# Side-chain changes in an antibody against a glyoxalase-family protein

The target was a glyoxalase/fosfomycin resistance/dioxygenase domain-containing protein from Bacillota: MSKLYPYIYCEDARKQAAFYAEALGGAIESVQTYEAFPGANNPNGVLHLVLQAAGQTFYMADAETVRRGNGMDLVLEFATEEEAAQAFGRLSEGGSVIMKFERMFWGAMFGRLIDPFGVRWQISAEPSV

The starting antibody Fv, numbered sequentially along each chain: VH: QVQLQESGPGLVKPSETLSLTCTVSGFSISGYNVHWVRQAPGKGLEWLGVIFTDDKTFYNTPFTSRLTISVDTSKNQFSLKLSSVTAADTAVYYCARSDFLTFDHWGQGTLVTVSS VL: EIVLTQSPDFQSVTPKEKVTITCRASQSISDLVHWYQQKPDQSPKLLIKHSDELASGIPSRFSGSGSGTDFTLTINSLEAEDAATYYCQQFLLVPYTFGQGTKLEIK

The two are predicted to dock like this:
Amino acid sequence: MSKLYPYIYCEDARKQAAFYAEALGGAIESVQTYEAFPGANNPNGVLHLVLQAAGQTFYMADAETVRRGNGMDLVLEFATEEEAAQAFGRLSEGGSVIMKFERMFWGAMFGRLIDPFGVRWQISAEPSV
Amino acid sequence: QVQLQESGPGLVKPSETLSLTCTVSGFSISGYNVHWVRQAPGKGLEWLGVIFTDDKTFYNTPFTSRLTISVDTSKNQFSLKLSSVTAADTAVYYCARSDFLTFDHWGQGTLVTVSS
Amino acid sequence: EIVLTQSPDFQSVTPKEKVTITCRASQSISDLVHWYQQKPDQSPKLLIKHSDELASGIPSRFSGSGSGTDFTLTINSLEAEDAATYYCQQFLLVPYTFGQGTKLEIK
């Protein structure tokens, strides 16, 4: 079975991962640094970080310059409107709102945002049956 | 408003299972992670583990084989079970809510003594 | 596991003094440290979050600073009610860990 994981390059992976853990109620499981490579210019830099958040594993790493396009969003669906609203508010803190978190014509609560690190998100509450 | 309260037996015999309940009120338990922390008499704080809002758990390394943390949403309760206890498990046990990874609300703590 | 080492373990202090407590992490943890105050027979109380942010209701005589591996809690003008044990806690990685504690007593 294959698995797909988001890999997010960050100018400061520790701070960005902690922000997601705070916003989504998760935790950072591990941090590997460049100190494993002799002669590295930034031995404290993050080579590979594992974040568990919103039921998803995220991989993250430091990069000198991060350029983020507009062609990809990360989508989170929450079981309740309360959880979705909380995540939307927390993720957008210090960022910008693309679409306000509101009831859509198809019945779901939905919104779009750019977080303070430039990552794009769509947040929705799962429809009740 | 927000309250957490630990309860359970104050005395547990060696080799038995320590079982505690944390009853919560004033917040939705589906929206917050809950942690267990203990403090041996005269000693510092020791983090035991967490249960996340998706019911996944993470336990501190020394406890991975003995510790179970669980939630019952219908009762607004979290539970801790620690098996095969010894005198070294004598401590005050706290449950604590985290908000943005801060332990912003703690229970009053309950002393558990492990003795024959 | 990230080990937090506090200094000093114990300090006897006079009211109105400036008191400094340090916390050193075994690896870089950015500013991902909280400070707690615990008075005798009480639960810990959140004091400082994210290294330097006062928690709600905490007097301004408390302050925090630091990033990376070295962190400081400062009480600028100690009051008698500040006699307590102080703990730093890292929240970068599970398992979360606390420093061993610093006990302040009033002379």

All structures, and all judgments of whether a change helped, hurt or preserved binding, were computed rather than measured.

## Light-chain L93 to P, Y96 to A

When light-chain L to P at position 93 and Y to A at position 96 were introduced, predicted binding weakened sharply. L93 had rested on target strand residues I28, S30 and V31, while Y96 grazed target G26 and A27. The mutant could not be placed reliably; proline may have distorted the loop.

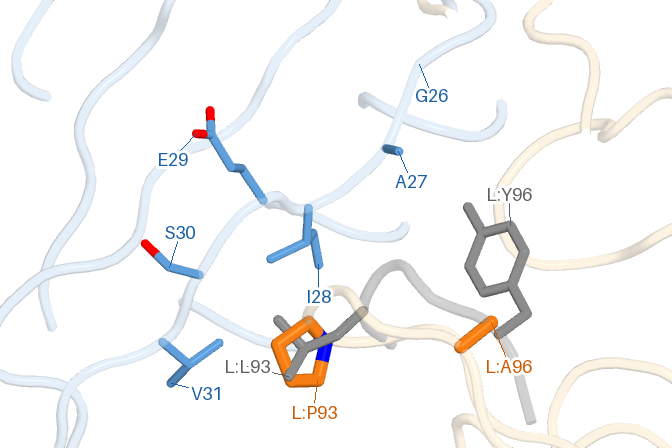
Light-chain L93 to P and Y96 to A near target G26 to V31, with old side chains gray, new ones orange and the target blue. Throughout, dashed lines are the polar contacts of just the one model drawn; the discussion ignores those that don't recur across predictions.

## Heavy-chain L101 to R, light-chain L93 to T

Computed against the starting design, heavy-chain L to R at position 101 with light-chain L to T at position 93 was unfavorable. L101 had touched target helix residues A21 and E22. No dependable pose emerged, but both changes put polar groups where leucines had packed.

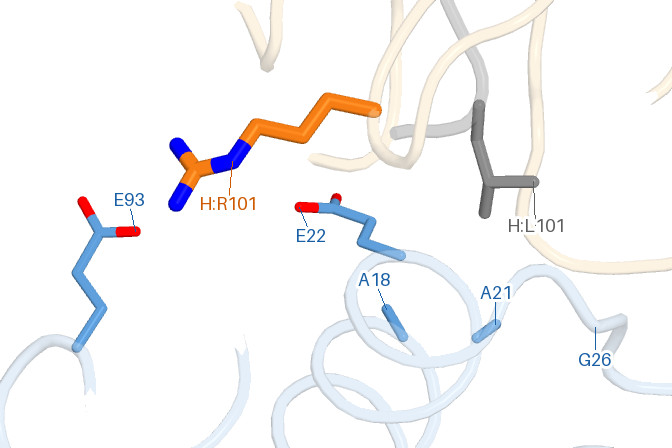
Heavy-chain L101 to R, overlaid on the earlier pose near target A21 and E22.

## Heavy-chain F52 to L, light-chain L93 to V, V94 to T

With heavy-chain F to L at position 52, plus light-chain L to V at position 93 and V to T at position 94, the modelled interaction was greatly reinforced. L52 still covered target G26 and A27, V93 kept leucine's strand contacts, and T94 retained the backbone hydrogen bond to target I28.

Heavy-chain N33, D54 and K56 gained contacts with target G25, G55 and Q52, respectively, so smaller side chains perhaps allowed a closer fit. This became the working design.

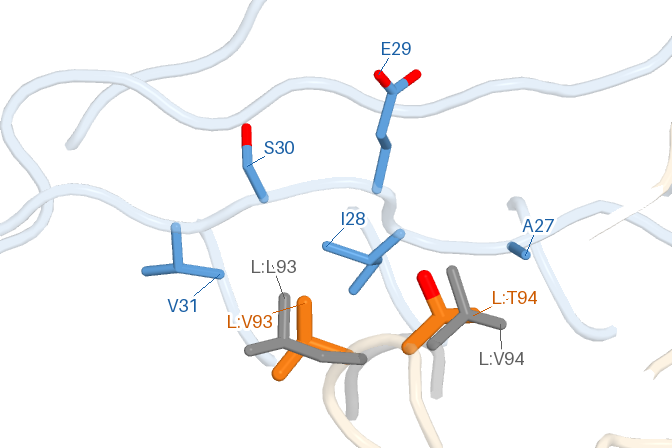
Light-chain L93 to V and V94 to T beside target A27 to V31.

## Heavy-chain L52 to F, light-chain L92 to V

Incorporating heavy-chain L to F at position 52 and light-chain L to V at position 92 greatly reduced predicted affinity and left the pose uncertain. L92 had reached target R14 and V31. Valine may have been too short, or the restored ring too bulky.

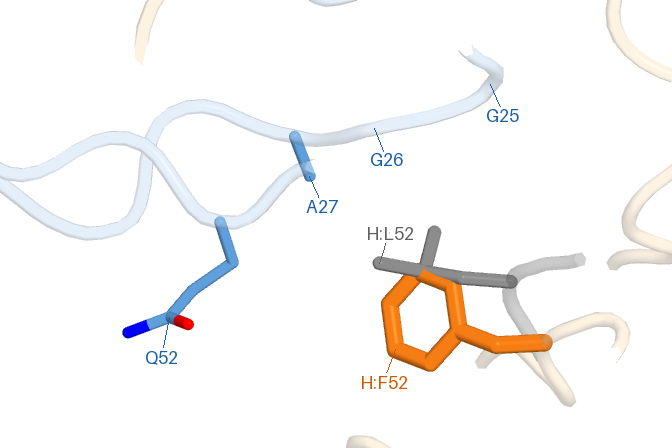
Heavy-chain L52 to F, overlaid on the earlier pose near target G26 and A27.

## Heavy-chain F58 to T, light-chain L92 to M

When heavy-chain F to T at position 58 and light-chain L to M at position 92 went in, predicted binding fell steeply. F58 had covered target A27, E29 and Q52, a surface threonine probably could not span. Without a reliable pose, methionine's part remained unclear.

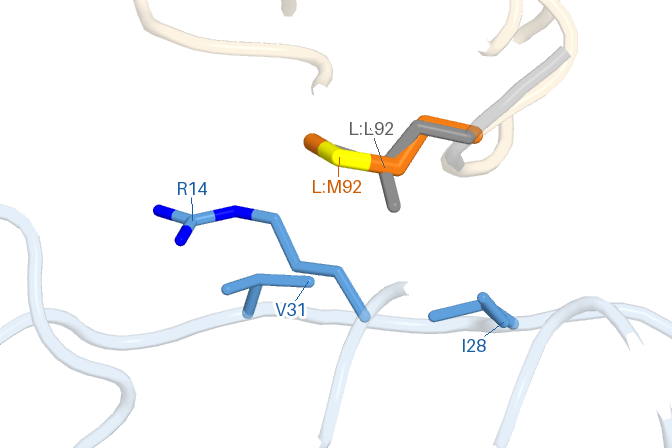
Light-chain L92 to M near target R14, I28 and V31.

## Heavy-chain D54 to S, F100 to K

Computed against the working design, heavy-chain D to S at position 54 with F to K at position 100 was strongly favorable, and both were kept. S54 gave up a hydrogen bond to the target G55 backbone. K100 preserved the packing against target E22 and R90 and added a salt bridge to target E93, which plausibly outweighed repulsion from R90.

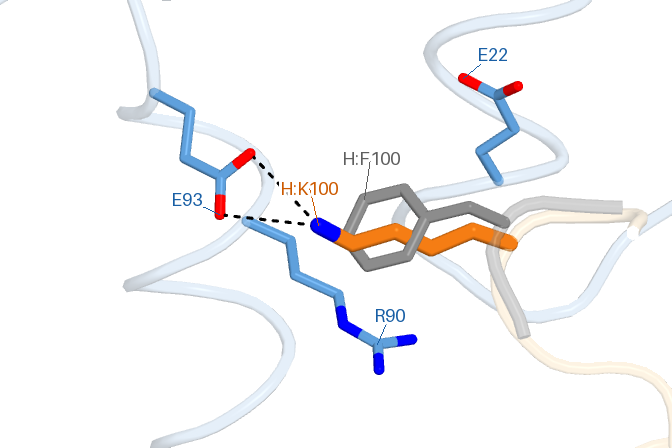
Heavy-chain F100 to K among target E22, R90 and E93.

## Heavy-chain L101 to F, light-chain H50 to F

Owing to heavy-chain L to F at position 101 and light-chain H to F at position 50, the modelled interaction was badly undermined. F101 added contact with target A18, but F50 could not replace histidine's hydrogen bond to target E22. Heavy-chain N33 also lost its bond to target G25, and heavy-chain D99 its salt bridge to target R90.

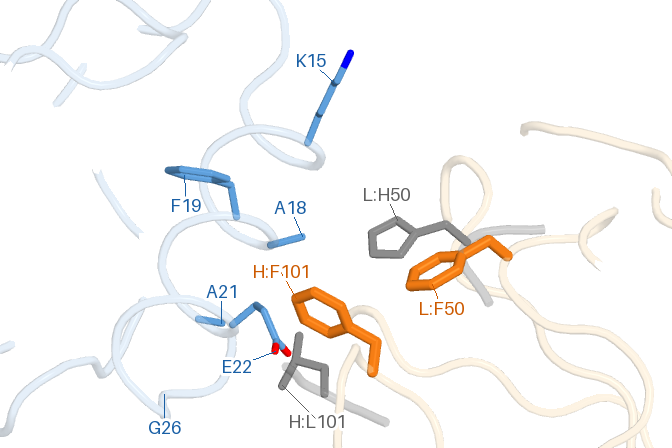
Heavy-chain L101 to F and light-chain H50 to F around target A18 and E22.

## Heavy-chain D55 to G, F58 to L

Incorporating heavy-chain D to G at position 55 and F to L at position 58 left predicted affinity about the same, and the pair was not adopted. Neither residue at 55 engaged the target steadily. L58 touched only target E29, suggesting that the ring's other contacts were dispensable.

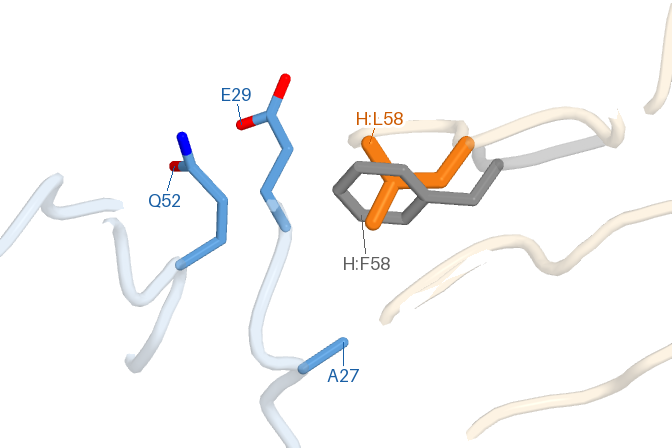
Heavy-chain F58 to L near target A27, E29 and Q52.

## Heavy-chain F58 to Y, L101 to R

Once heavy-chain F to Y at position 58 and L to R at position 101 were introduced, predicted binding weakened greatly. Y58 hydrogen-bonded to target E29, and R101 to the target A18 backbone. However, target E22 lost its bond to light-chain H50 and lay near the like-charged heavy-chain D99, which may have cost more than the new bonds returned.

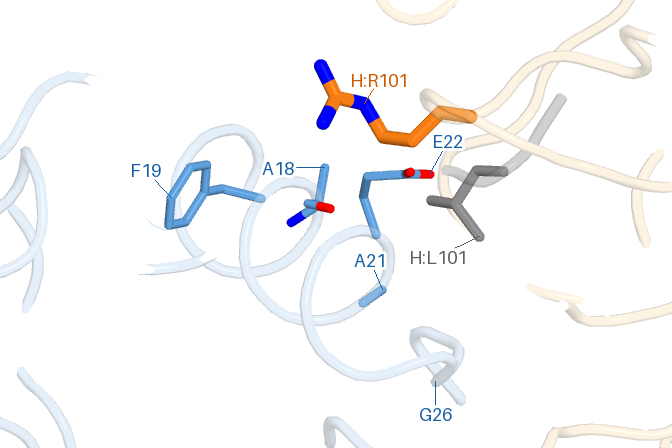
Heavy-chain L101 to R beside target A18, A21 and E22.

## Heavy-chain L52 to H, K100 to E

The computed effect of heavy-chain L to H at position 52 with K to E at position 100 was strongly negative, and no trustworthy pose resulted. Glutamate was probably repelled by target E22 and E93, while polar histidine may have suited target G26 and A27 poorly.

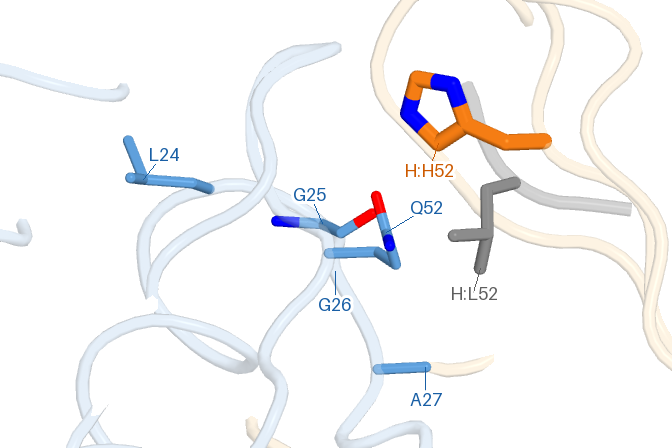
Heavy-chain L52 to H, overlaid on the earlier pose near target G26 and A27.

## Heavy-chain Y32 to H, light-chain T94 to V

With heavy-chain Y to H at position 32 and light-chain T to V at position 94, the modelled interaction was essentially undisturbed. Y32 had only brushed target Q86, so little was lost there. Valine, shaped like threonine, kept the backbone bond to target I28. Neither change was retained.

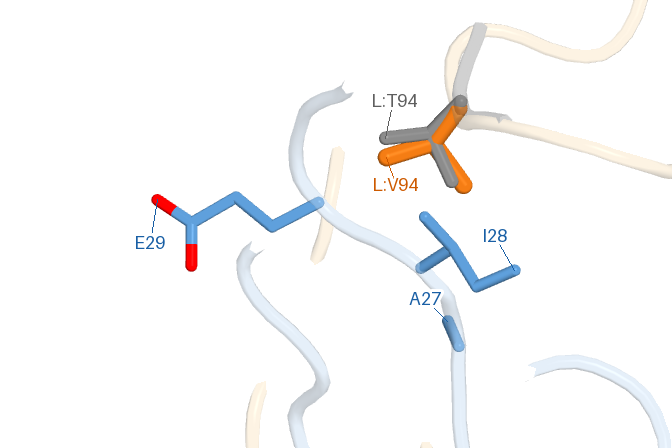
Light-chain T94 to V beside target A27, I28 and E29.

## Heavy-chain L101 to W, light-chain T94 to K

Incorporating heavy-chain L to W at position 101 and light-chain T to K at position 94 cut predicted affinity severely. Tryptophan extended to target G26 and A27, but K94 lost the backbone bond to target I28, possibly an important anchor. A new bond from light-chain Y96 to that residue apparently did not compensate.

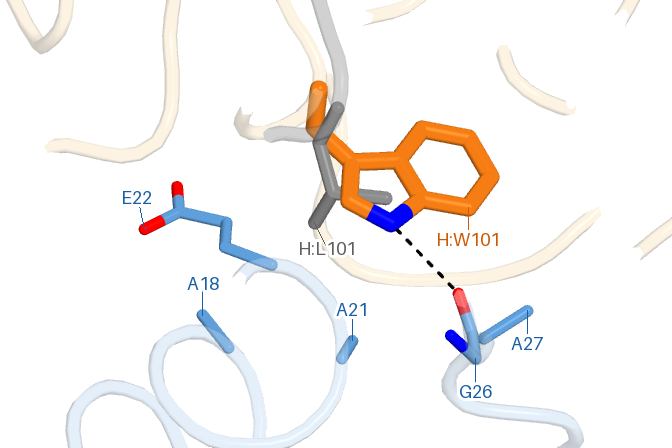
Heavy-chain L101 to W near target A21, E22, G26 and A27.

## Heavy-chain F58 to L, light-chain S30 to I

When heavy-chain F to L at position 58 and light-chain S to I at position 30 were introduced, predicted binding improved, and both entered the working design. I30 and light-chain S28 lay against target R14, and heavy-chain L101 gained target A18, although contacts with target R90 were lost. Since L58 had appeared in a neutral pair, isoleucine against arginine's aliphatic stem was the likelier contributor, though it was never tested alone.

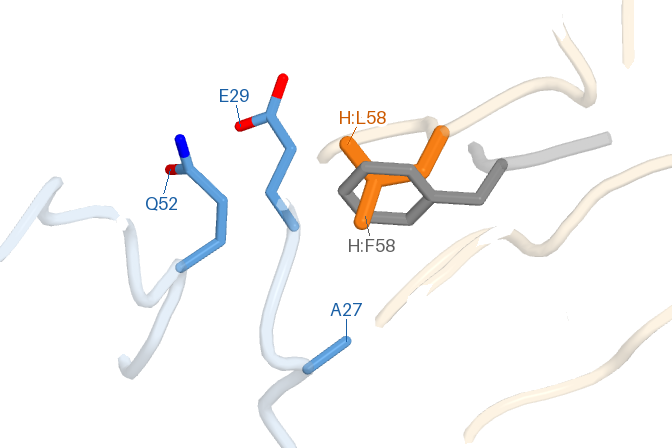
Heavy-chain F58 to L beside target A27, E29 and Q52.

## Heavy-chain L101 to R, light-chain V93 to I, T94 to V

Computed against the working design, heavy-chain L to R at position 101, with light-chain V to I at position 93 and T to V at position 94, was unfavorable. I93 kept the strand contacts, but R101 lost target A21, and V94 lacked threonine's hydrogen bond to the target E29 backbone. Valine had been tolerated earlier, making arginine the stronger suspect.

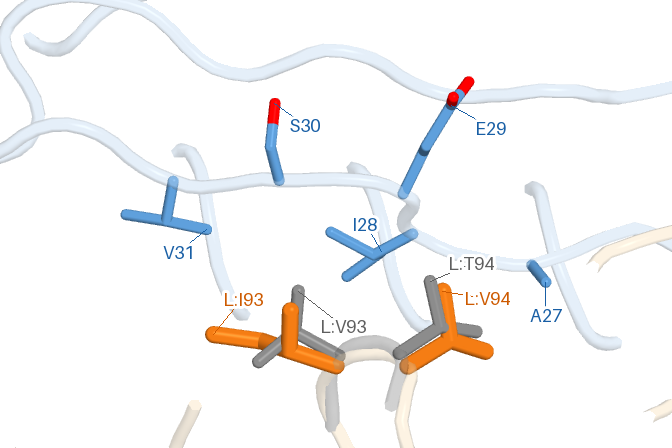
Light-chain V93 to I and T94 to V along target A27 to V31.

## Heavy-chain L101 to T, light-chain L92 to E

Owing to heavy-chain L to T at position 101 and light-chain L to E at position 92, the modelled interaction was greatly weakened. T101 made no lasting contact with the helix. E92 formed a salt bridge with target R14 but left target I28, apparently a poor trade for nonpolar packing.

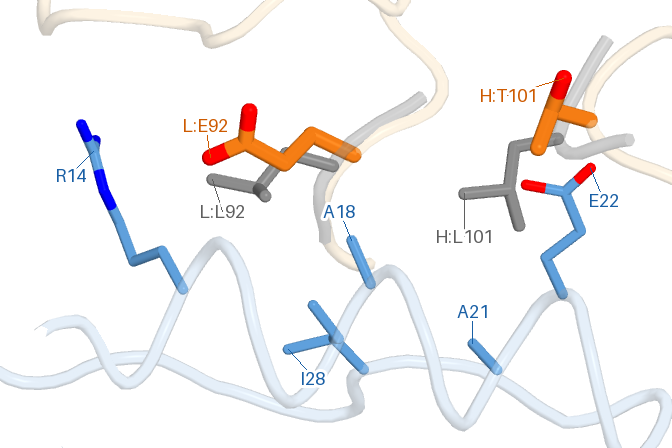
Heavy-chain L101 to T and light-chain L92 to E near target R14, A21 and I28.

## Light-chain V93 to M, T94 to F

Incorporating light-chain V to M at position 93 and T to F at position 94 sharply reduced predicted affinity. Both still touched the strand, but the bond to the target E29 backbone disappeared. Heavy-chain L52 and L58 and light-chain L92 all lost packing, as though the added bulk displaced them.

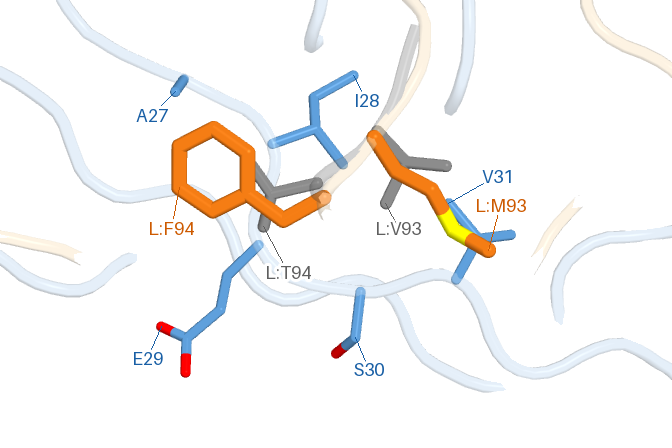
Light-chain V93 to M and T94 to F along target A27 to V31.

## Heavy-chain L52 to Q, K56 to N

When heavy-chain L to Q at position 52 and K to N at position 56 went in, predicted binding weakened. The new glutamine bonded to the backbone of target Q52 but lost target A27, and the shorter asparagine scarcely reached target Q52, where lysine had rested.

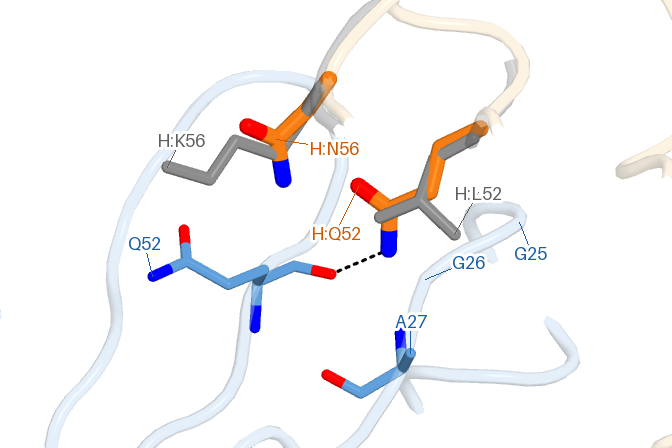
Heavy-chain L52 to Q and K56 to N near target A27 and Q52.

## The final design and what the target favored

The best design, predicted to bind far better than the start, carried heavy-chain L52, S54, L58 and K100 with light-chain I30, V93 and T94: VH: QVQLQESGPGLVKPSETLSLTCTVSGFSISGYNVHWVRQAPGKGLEWLGVILTSDKTLYNTPFTSRLTISVDTSKNQFSLKLSSVTAADTAVYYCARSDKLTFDHWGQGTLVTVSS VL: EIVLTQSPDFQSVTPKEKVTITCRASQSIIDLVHWYQQKPDQSPKLLIKHSDELASGIPSRFSGSGSGTDFTLTINSLEAEDAATYYCQQFLVTPYTFGQGTKLEIK

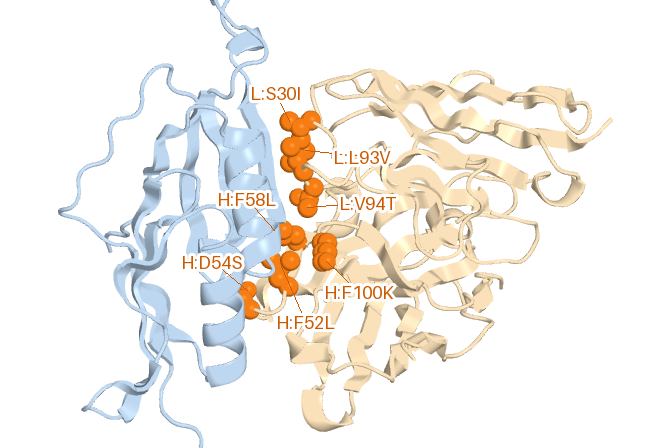
The final complex, with the target pale blue, the binder pale orange and changed side chains as orange spheres.

The predictions favored modest aliphatic side chains: heavy-chain L101 on target A18, A21 and E22, heavy-chain L52 on target G26 and A27, light-chain I30 and L92 around target R14, and light-chain V93 along the strand. Light-chain position 94 suited threonine or valine, with its backbone bonded to target I28, while heavy-chain N33 held the target backbone at G25 and G26. Lysine was favored at heavy-chain position 100, beside target E22.

They disfavored mutants with aromatic or polar residues at heavy-chain 52 or 101, glutamate at heavy-chain 100, bulk at light-chain 94, or replacements for light-chain L92 or H50. Because changes came in groups, these preferences remained inferences, but new polar bonds repeatedly failed to rescue mutants that lost close packing.